# Antibody swaps on a plasmid-related protein: questions and answers

The target is a plasmid-related protein from Salinisphaeraceae.

Target sequence, whose residues are written without a prefix below: MRTEEILVERYGAYLTLEQLADMLHREPQSLRTSLNQETNALAPLARLRRKIGRRMYFRAADVAAFMEGEHA

Starting antibody, heavy chain (H:) and light chain (L:), each numbered straight along its sequence: VH: EVKLVESGGGLVQPGGSRKLSCAASGFTFSSYPMAWVRQAPGKGPEWVAFIDIYSHVKYYADTVTGRFTISRENAKNTLYLEMSSLRSEDTAMYYCARVLHYGGGAGWMDYWGQGTSVTVSS VL: DVVMTQTPLSLPVSLGDQASISCRSSQSLLSSYGDNALHWYLQKPGQSPKLLIYKASNRFSGVPDRFSGSGSGTDFTLKISRVEAEDLGVYFCSQGFDFPITFGGGTKLEIK

Predicted structure:
């Protein structure tokens, strides 16, 4: 099963901050801080966030590409 | 009965390489994140590496980043630690551990193996 | 990195005594979910560490009820109400709030 398919099955087409934290094994408050501050490890993912109302979301396709891109 | 058995340790020269294995049984290995933890003689434990169930997320202690690689073969119920550029400070007992968590965060290690000893000595 | 400080380093006891071990973290371990990411392990001589308490106060399977954990935020305590010979060894606290996972320096519970 491909990475994107796994994420969609587990979380849906979009991940909330809490779901992204679950996937990354990060504490949500720490992850929010990292995404709101410039950090090299998460900068590509932070640039892919989407805003729906006041909440941030991440497309499962974008998260999958980020995860696979670190294999280079 | 959850069982974790490490192997592959031994004596190695500085700058050398070693690959550790951890054989898991008594649980659904593919459903649990795993970690390596080491303990130098007379010291407390030091977390070394973490891998999630899909091998998508890997984390390393700063002391080993760039030199160690964690991996798993879920079909073989086996966790690995590839160690390179070994130093005397890497001398330790190496344990594999099963990781639990709820929600985000790093979690805790509910079952540990008996360990395999790595000695880096000239 | 979160620094974990345990006291005392050595705790001599007589069998049947109550024992108390302190663990302090350099930052709060209270998670977004209301749980404290503080865990206790016991390492008996010649053995690997074994989980005793997770999330500050939850006893792991098979751990006797004479073990109890308490505390929140930065200050945590492990108590043993009546020490038995099988309880002797080194106790470690650990935080699993976020990576890197870190451990305290240990407390050796030993016979007077």
């Amino acid at each position: 099963m491909r990475t994107e398919e796994i994420l969609v099955e587990r979380y849906g087409a979009y991940l909330t901050l809490e779901q992204l934290a679950d996937m990354l094994h990060r504490e949500p408050q720490s992850l929010r801080t990292s995404l709101n501050q410039e950090t090299n490890a998460l900068a590509p993912l932070a640039r892919l966030r989407r805003k729906i109302g006041r909440r941030m979301y991440f497309r499962a396709a974008d998260v999958a590409a980020f995860m696979e891109g670190e294999h280079a | 009965e959850v069982k974790l058995v490490e192997s592959g340790g031994g004596l190695v020269q500085p700058g050398g390489s070693r690959k550790l294995s951890c054989a898991a049984s008594g649980f659904t290995f593919s459903s649990y994140p795993m970690a390596w933890v080491r303990q130098a003689p007379g010291k407390g434990p030091e977390w070394v590496a973490f891998i999630d169930i899909y091998s998508h997320v890997k984390y390393y202690a700063d002391t080993v980043t760039g030199r160690f690689t964690i991996s798993r073969e879920n079909a073989k119920n086996t966790l690995y630690l590839e160690m390179s550029s070994l130093r005397s400070e890497d001398t330790a007992m190496y344990y594999c551990a099963r990781v639990l968590h709820y929600g985000g965060g790093a979690g805790w290690m509910d079952y540990w193996g008996q360990g395999t000893s790595v000695t880096v000595s000239s | 990195d979160v620094v974990m400080t345990q006291t005392p380093l050595s705790l001599p006891v007589s069998l049947g005594d109550q024992a108390s071990i302190s663990c302090r973290s350099s930052q709060s371990l209270l998670s977004s979910y209301g749980d404290n990411a503080l865990h206790w392990y016991l390492q008996k001589p010649g053995q690997s560490p074994k989980l005793l308490i997770y999330k500050a106060s939850n006893r792991f399977s098979g751990v006797p009820d004479r073990f109890s954990g308490s505390g929140s935020g930065t200050d945590f305590t492990l108590k043993i109400s009546r020490v038995e010979a099988e309880d002797l060894g080194v106790y470690f606290c650990s935080q699993g709030f976020d990576f890197p996972i870190t451990f305290g320096g240990g407390t050796k519970l030993e016979i007077k």

Every structure and every verdict below is a prediction model's reading of the interface, not a laboratory measurement.

## Step 1: L:S32N

Q: L:S32 sits in the first light-chain loop, CDR-L1. What happens when this small polar residue becomes the larger amide N?

A: The swap comes out behind in the prediction, so the starting design stays the baseline. S32 holds the target's E27 twice, through its backbone and through its side chain, and also hydrogen-bonds to Q29. N32 keeps the backbone bond and the one to Q29, but its side chain no longer bonds to E27. Losing that polar contact with an acidic residue probably counts against it.

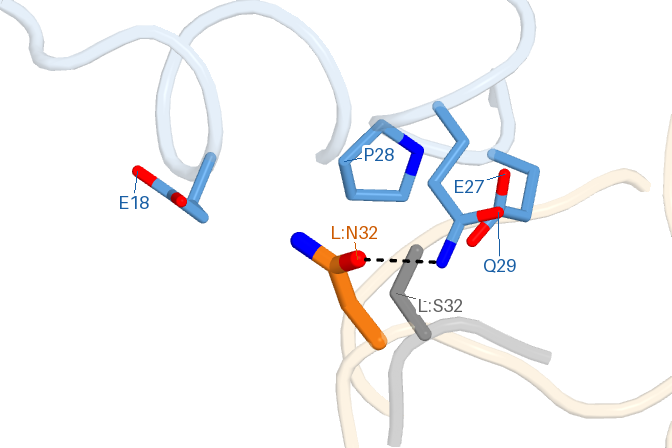
L:S32N with the target's E18, E27, P28 and Q29; the old side chain is gray, the new one orange and the target blue. Each close-up shows one of several predicted models, with close polar atoms joined by dashes; some don't hold up in repeat predictions, and the text doesn't count them.

## Step 2: L:F99W

Q: L:F99 lies in CDR-L3. What does trading one aromatic ring for a larger one, W, do?

A: By the model, the antibody is more likely to bind, and W99 joins the baseline. F99 only grazes the target's H25, whereas the W99 side chain hydrogen-bonds to the backbone of H25. Tryptophan can form such a bond and phenylalanine cannot, which likely helps. The gain outweighs a lost bond from L:D98 to the backbone of E27.

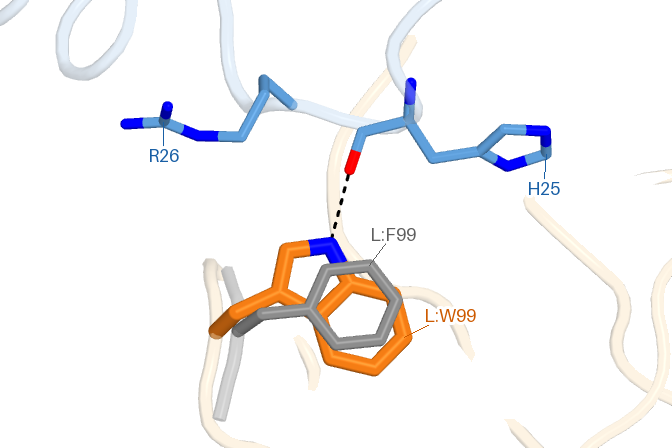
L:F99W beside the target's H25 and R26.

## Step 3: H:L100K with L:W99F

Q: Two swaps arrive together: H:L100, in CDR-H3, becomes a charged K, and L:W99 returns to F. How does the pair fare?

A: It falls behind the baseline, which keeps L100 and W99. F99 drops the hydrogen bond to the backbone of H25 and goes back to a glancing touch. That matches step 2, where F was the weaker choice in the prediction. Position 100 has no steady target contact with either residue, so any share K100 has in the result can't be read from the contacts.

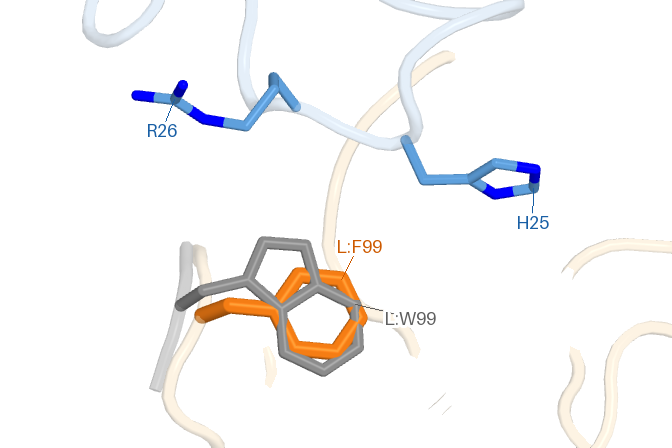
L:W99F, one of this step's two swaps, near the target's H25 and R26.

## Step 4: H:Y54A with L:S32N

Q: H:Y54, in CDR-H2, is cut back to A, while L:S32 again becomes N. What does the model make of the two together?

A: The pair lands far behind, and neither swap is kept. Y54 rests against the target's I6, and A54 reaches nothing steadily. Nearby, H:H56 loses both its hydrogen bond and its packing with T3. N32 again lacks the side-chain bond to E27. S32N alone lost ground in step 1, though by less, so the missing tyrosine ring may well add to the drop; the pair doesn't prove it.

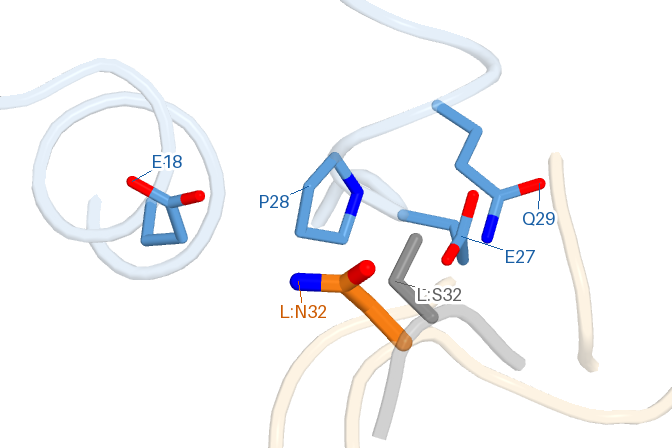
L:S32N, one of this step's two swaps, with the target's E18, E27, P28 and Q29.

## Step 5: L:S32P

Q: What if L:S32 becomes P, a residue with a rigid ring and no backbone N–H?

A: The model rates this far less likely to bind, and S32 stays. Both hydrogen bonds to E27 disappear, along with the packing on Q29, and P32 merely brushes E27. L:D98 picks up contacts with E27, but they don't make up the difference. Proline has no polar side-chain group to replace serine's, a likely part of the loss.

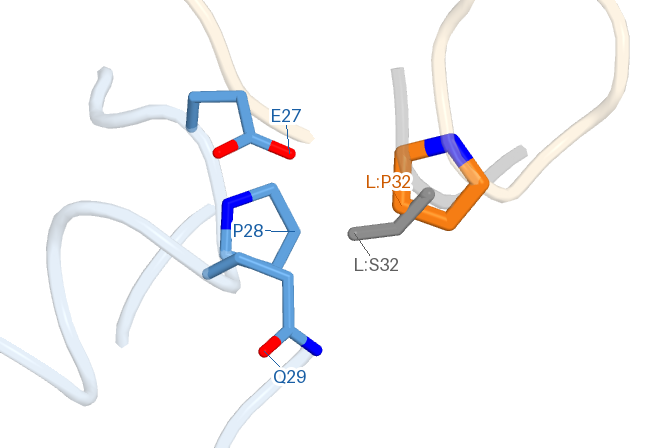
L:S32P with the target's E27, P28 and Q29.

## Step 6: L:W99H

Q: L:W99 becomes H, a smaller ring that is still polar. Where does that leave the prediction?

A: Roughly level with the baseline, so W99 remains. H99 loses the hydrogen bond to the backbone of H25 and only skims that residue. Elsewhere, H:Y59 now packs against R26, and L:D98 regains a hydrogen bond to the backbone of E27. Those gains may offset the loss.

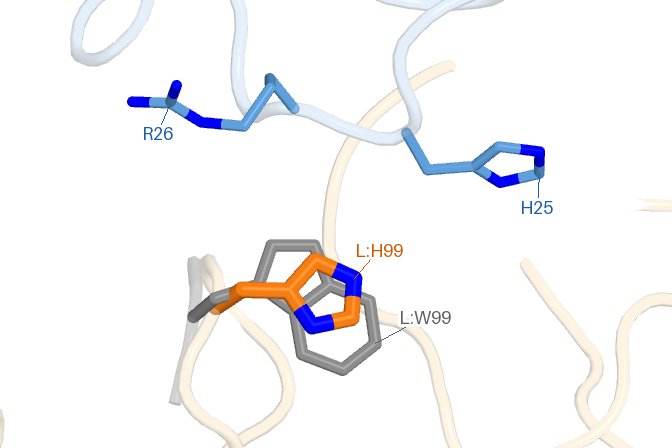
L:W99H beside the target's H25 and R26.

## Step 7: H:D52W

Q: H:D52, in CDR-H2, is small and acidic. What happens when it becomes the large aromatic W?

A: This swap comes out far behind, and D52 stays. The contacts alone would not suggest it: D52 hardly meets H25, while W52 packs against the target's M23 and M67, and H:H101 gains a bond to the backbone of D22. Against that, H:V57 loses L24 and L:S32 loses Q29. One possibility is that so large a side chain disturbs its surroundings in this version of the loop.

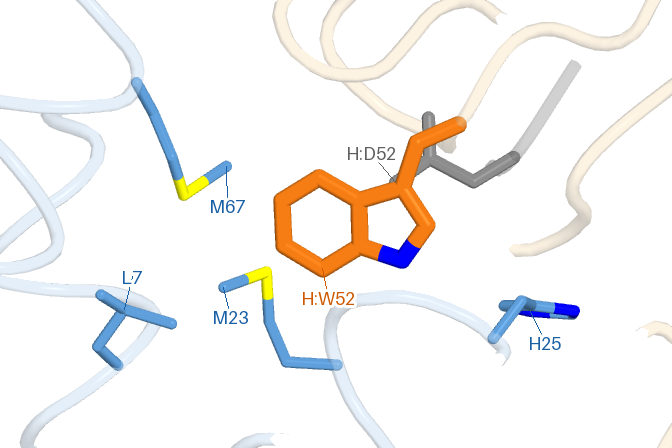
H:D52W with the target's L7, M23, H25 and M67.

## Step 8: H:G103S

Q: H:G103 is in CDR-H3. Does adding a small hydroxyl side chain, S, matter?

A: The model sees next to no difference, and G103 is retained. The glycine just grazes the target's P28, and S103 has no steady contact at all. With so little at stake on either side, a flat result is unsurprising.

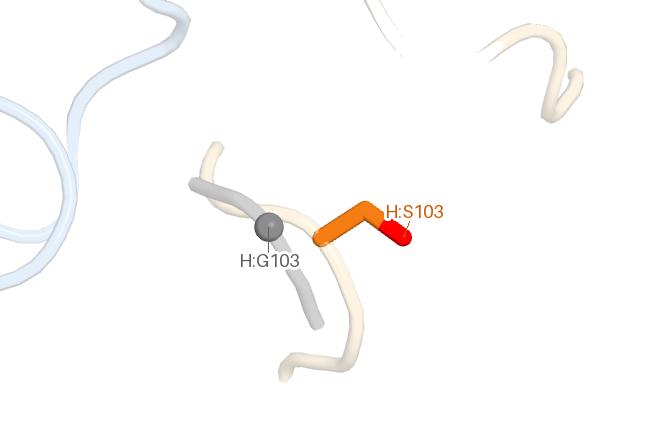
H:G103S, with no target residue close enough to be drawn.

## Step 9: L:Y33F

Q: L:Y33, in CDR-L1, becomes F, which removes only a hydroxyl. Is that change noticed?

A: It is: the variant is less likely to bind, by the model, and Y33 stays. Yet both rings pack against the target's P28, and no listed contact is lost. The hydroxyl is the only thing removed, so it presumably matters, but the contacts don't show how.

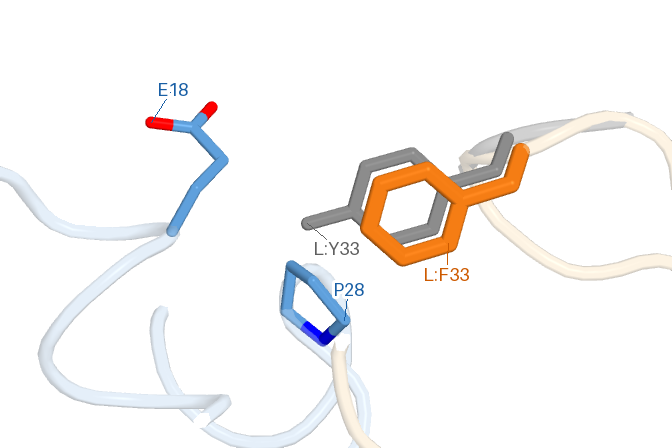
L:Y33F with the target's E18 and P28.

## Step 10: H:Y59T with H:G103D

Q: H:Y59, in CDR-H2, becomes the shorter T, and H:G103 becomes an acidic D. How does this pair do?

A: Far worse than the baseline, which is unchanged. The Y59 side chain hydrogen-bonds to the backbone of the target's L24, and G103 does little. For the double variant the model can't settle on a trustworthy arrangement, so there are no new contacts to compare. Losing the tyrosine's reach is a plausible cause, but D103 was not tried alone and could share the blame.

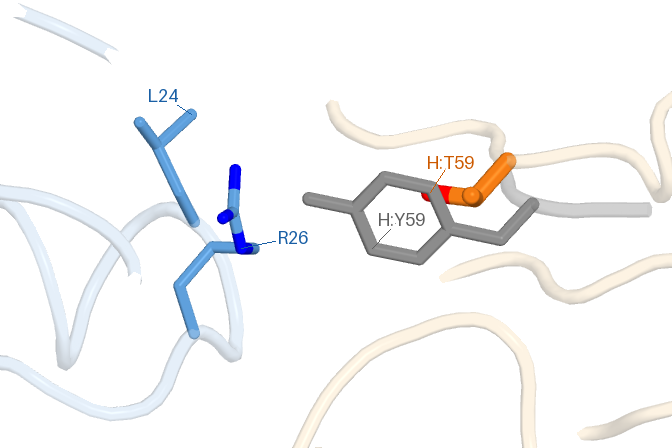
H:Y59T, one of this step's two swaps, near the target's L24 and R26.

## Step 11: H:H56Y

Q: H:H56, in CDR-H2, becomes Y, a larger ring that can still hydrogen-bond. What changes?

A: Very little: the prediction is about even, and H56 stays for now. Y56 keeps both the hydrogen bond and the packing with the target's T3, and gives up only its contact with M67. Similar chemistry on T3 fits a similar verdict.

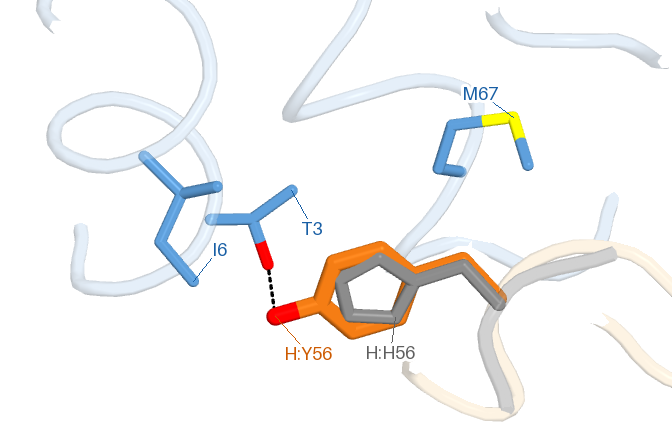
H:H56Y with the target's T3, I6 and M67.

## Step 12: H:H56F with H:H101K

Q: H:H56 now becomes F, purely hydrophobic, and H:H101, in CDR-H3, becomes the positively charged K. What does the pair do?

A: It comes out ahead, and both swaps enter the baseline. F56 gives up the hydrogen bond to T3 but packs on T3 and I6. K101 trades a hydrogen bond with H25 for a salt bridge to D22, while still packing on H25. A greasy ring beside I6 and a positive charge beside an acid both make chemical sense, but the swaps came together, so the credit can't be divided.

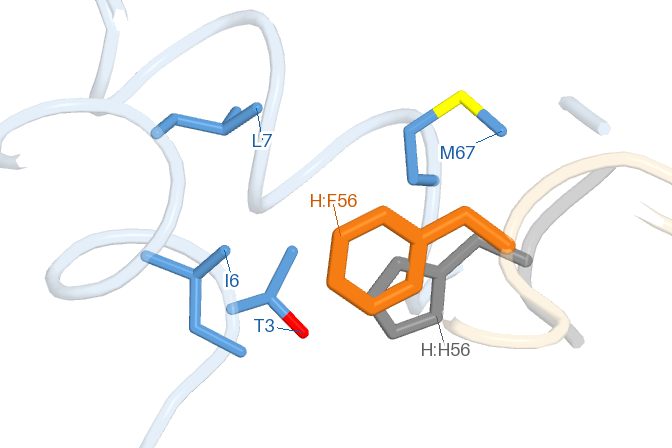
H:H56F, one of this step's two swaps, with the target's T3, I6, L7 and M67.

## Step 13: H:F50P with H:G105K

Q: H:F50, in CDR-H2, becomes P, and H:G105, in CDR-H3, becomes K. What does the model say?

A: The pair falls far behind, and both originals stay. F50 packs on the target's H25, and G105 forms a backbone-to-backbone hydrogen bond with R26. The variant has no reliable predicted placement, so its contacts can't be compared. K105 would bring a positive charge near the positively charged R26, a possible problem, but this test can't separate it from P50.

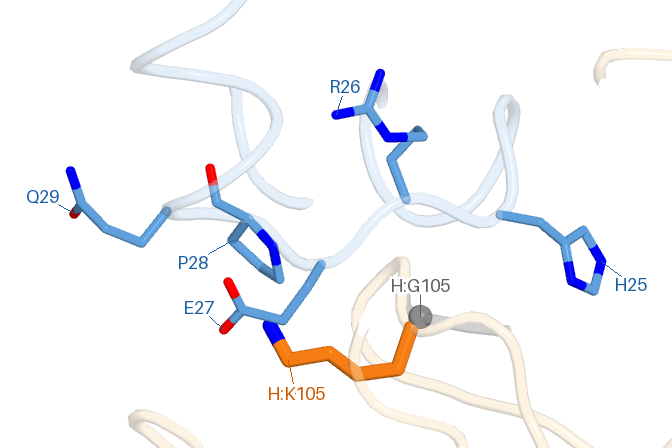
H:G105K, one of this step's two swaps, laid onto the earlier design's pose near the target's H25, R26, E27, P28 and Q29.

## Step 14: H:F50I

Q: H:F50 becomes I, still hydrophobic but without the ring. Does the model care?

A: Hardly: the two are about equal, and F50 stays. I50 loses its steady contact with H25, while L:W99 starts packing on that same residue. That substitution may be why the result barely moves.

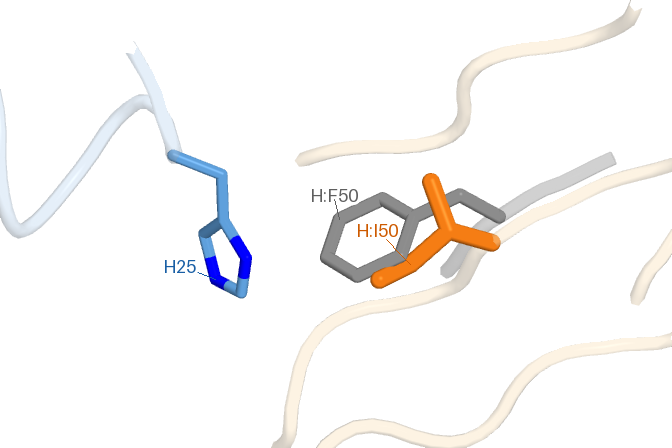
H:F50I beside the target's H25.

## Step 15: L:D98E

Q: L:D98, in CDR-L3, becomes E, which has the same charge on a longer side chain. Is that an even trade?

A: No, it trails the baseline, and D98 stays. D98 makes a salt bridge with the target's R26, packs on R26, E27 and S30, and hydrogen-bonds to S30. E98 keeps only the bond to S30. H:Y59 gains contacts with R26, without closing the gap. Charge alone seems insufficient here; side-chain length appears to matter too.

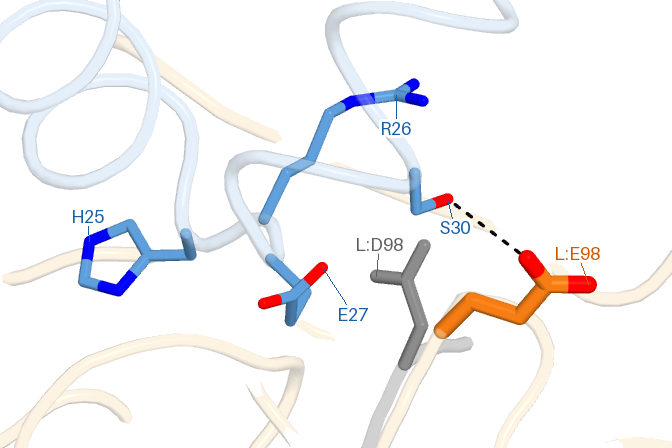
L:D98E with the target's H25, R26, E27 and S30.

## Step 16: H:G105A

Q: H:G105 becomes A, gaining a single methyl group. How much does that change?

A: Enough to put it behind in the prediction, so G105 stays. A105 loses the backbone pairing with R26 and only skims its neighbors. H:G104 takes up a similar pairing, but L:D98 loses its salt bridge with R26. There may be little room for even a small side chain here.

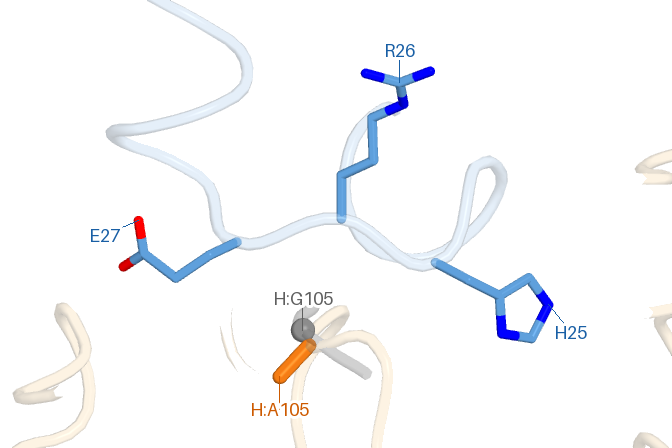
H:G105A with the target's H25, R26 and E27.

## Step 17: L:S32A with L:Y33L

Q: Two neighbors in CDR-L1 change: L:S32 becomes A, and L:Y33 becomes L. What is the verdict?

A: The double swap is less likely to bind, by the model, and neither change is kept. A32 holds E27 through its backbone but has no side-chain bond to offer, and L33 loses the packing on P28. Either loss could matter, and the pair doesn't say which weighs more.

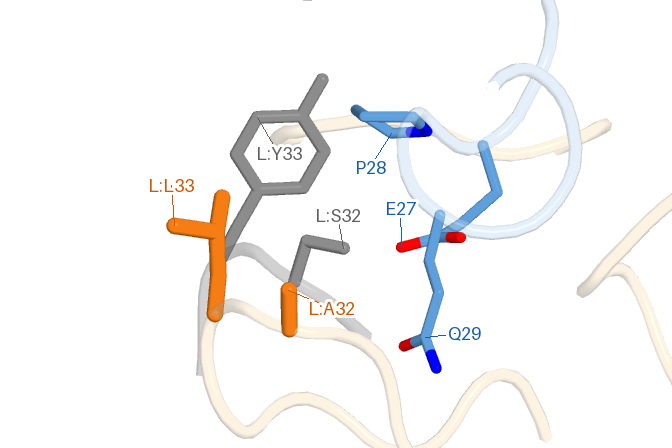
L:S32A and L:Y33L with the target's E27, P28 and Q29.

## Step 18: H:D52W

Q: H:D52W is tried on the current baseline, which carries H:F56 and H:K101. What does it do here?

A: It comes out ahead and is carried forward, whereas in step 7 the same swap fell far behind. W52 now packs on the target's R10 and M23. H:F56 adds contacts with L7 and M67, and H:V57 adds M23, while L:S32 and L:D98 lose some packing. The broad aromatic ring probably suits this hydrophobic patch once its neighbors suit it too, though whether F56 or K101 makes the difference is untested.

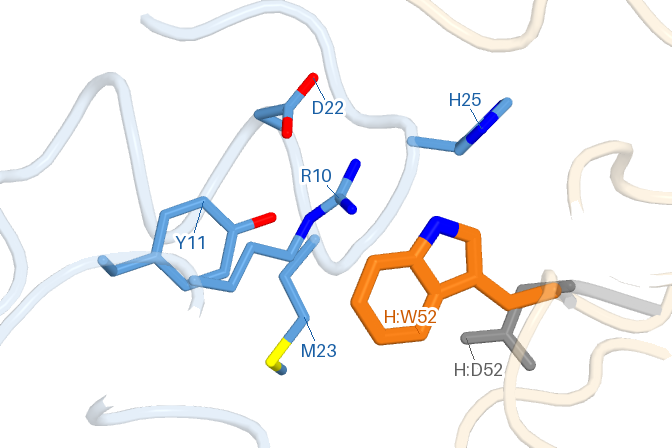
H:D52W with the target's R10, Y11, D22, M23 and H25.

## The best design

This last baseline is the overall best, predicted to be far ahead of the start. It carries four swaps: H:D52W, H:H56F, H:H101K and L:F99W.

Final antibody, heavy and light chains: VH: EVKLVESGGGLVQPGGSRKLSCAASGFTFSSYPMAWVRQAPGKGPEWVAFIWIYSFVKYYADTVTGRFTISRENAKNTLYLEMSSLRSEDTAMYYCARVLKYGGGAGWMDYWGQGTSVTVSS VL: DVVMTQTPLSLPVSLGDQASISCRSSQSLLSSYGDNALHWYLQKPGQSPKLLIYKASNRFSGVPDRFSGSGSGTDFTLKISRVEAEDLGVYFCSQGFDWPITFGGGTKLEIK

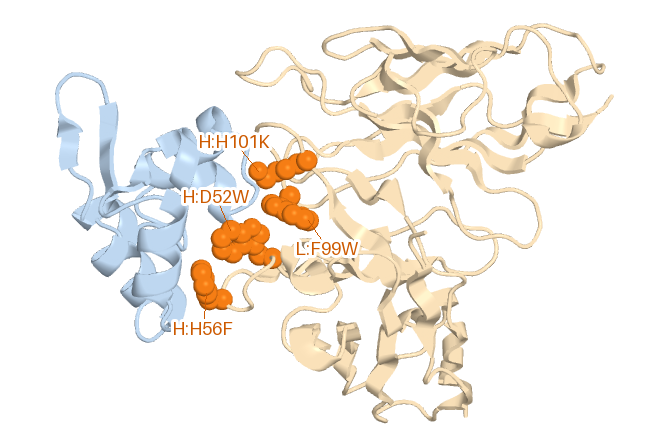
The whole final complex, with the target pale blue, the binder pale orange and the side chains that differ from the start as orange spheres.

## What this target wants from a binder

The predictions favor hydrophobic, mostly aromatic side chains in CDR-H2, facing the target's I6, L7, M23 and M67. H:F56 and H:W52 fill that role in the best design, but W52 pays off only alongside F56 and K101. H:Y54 and H:Y59 look worth keeping, though each was tested only as part of a pair.

In CDR-H3, a positive charge at H:101 suits D22, with the caveat that K101 arrived together with F56. H:G105 is best left as glycine: A alone loses ground, and K does so in a pair.

On the light chain, L:S32 favors a small side chain that can hydrogen-bond to E27; N and P both fall short, as does A in a pair. L:Y33 favors its full tyrosine. L:D98 favors a short acid facing R26, not the longer E. At L:99, W is preferred to F, and H does about as well as W.

Some positions are forgiving: H:F50 accepts I and H:G103 accepts S with little predicted change. The main things to avoid are proline at L:32, side chains added at H:105, and judging a large swap such as H:D52W in only one context.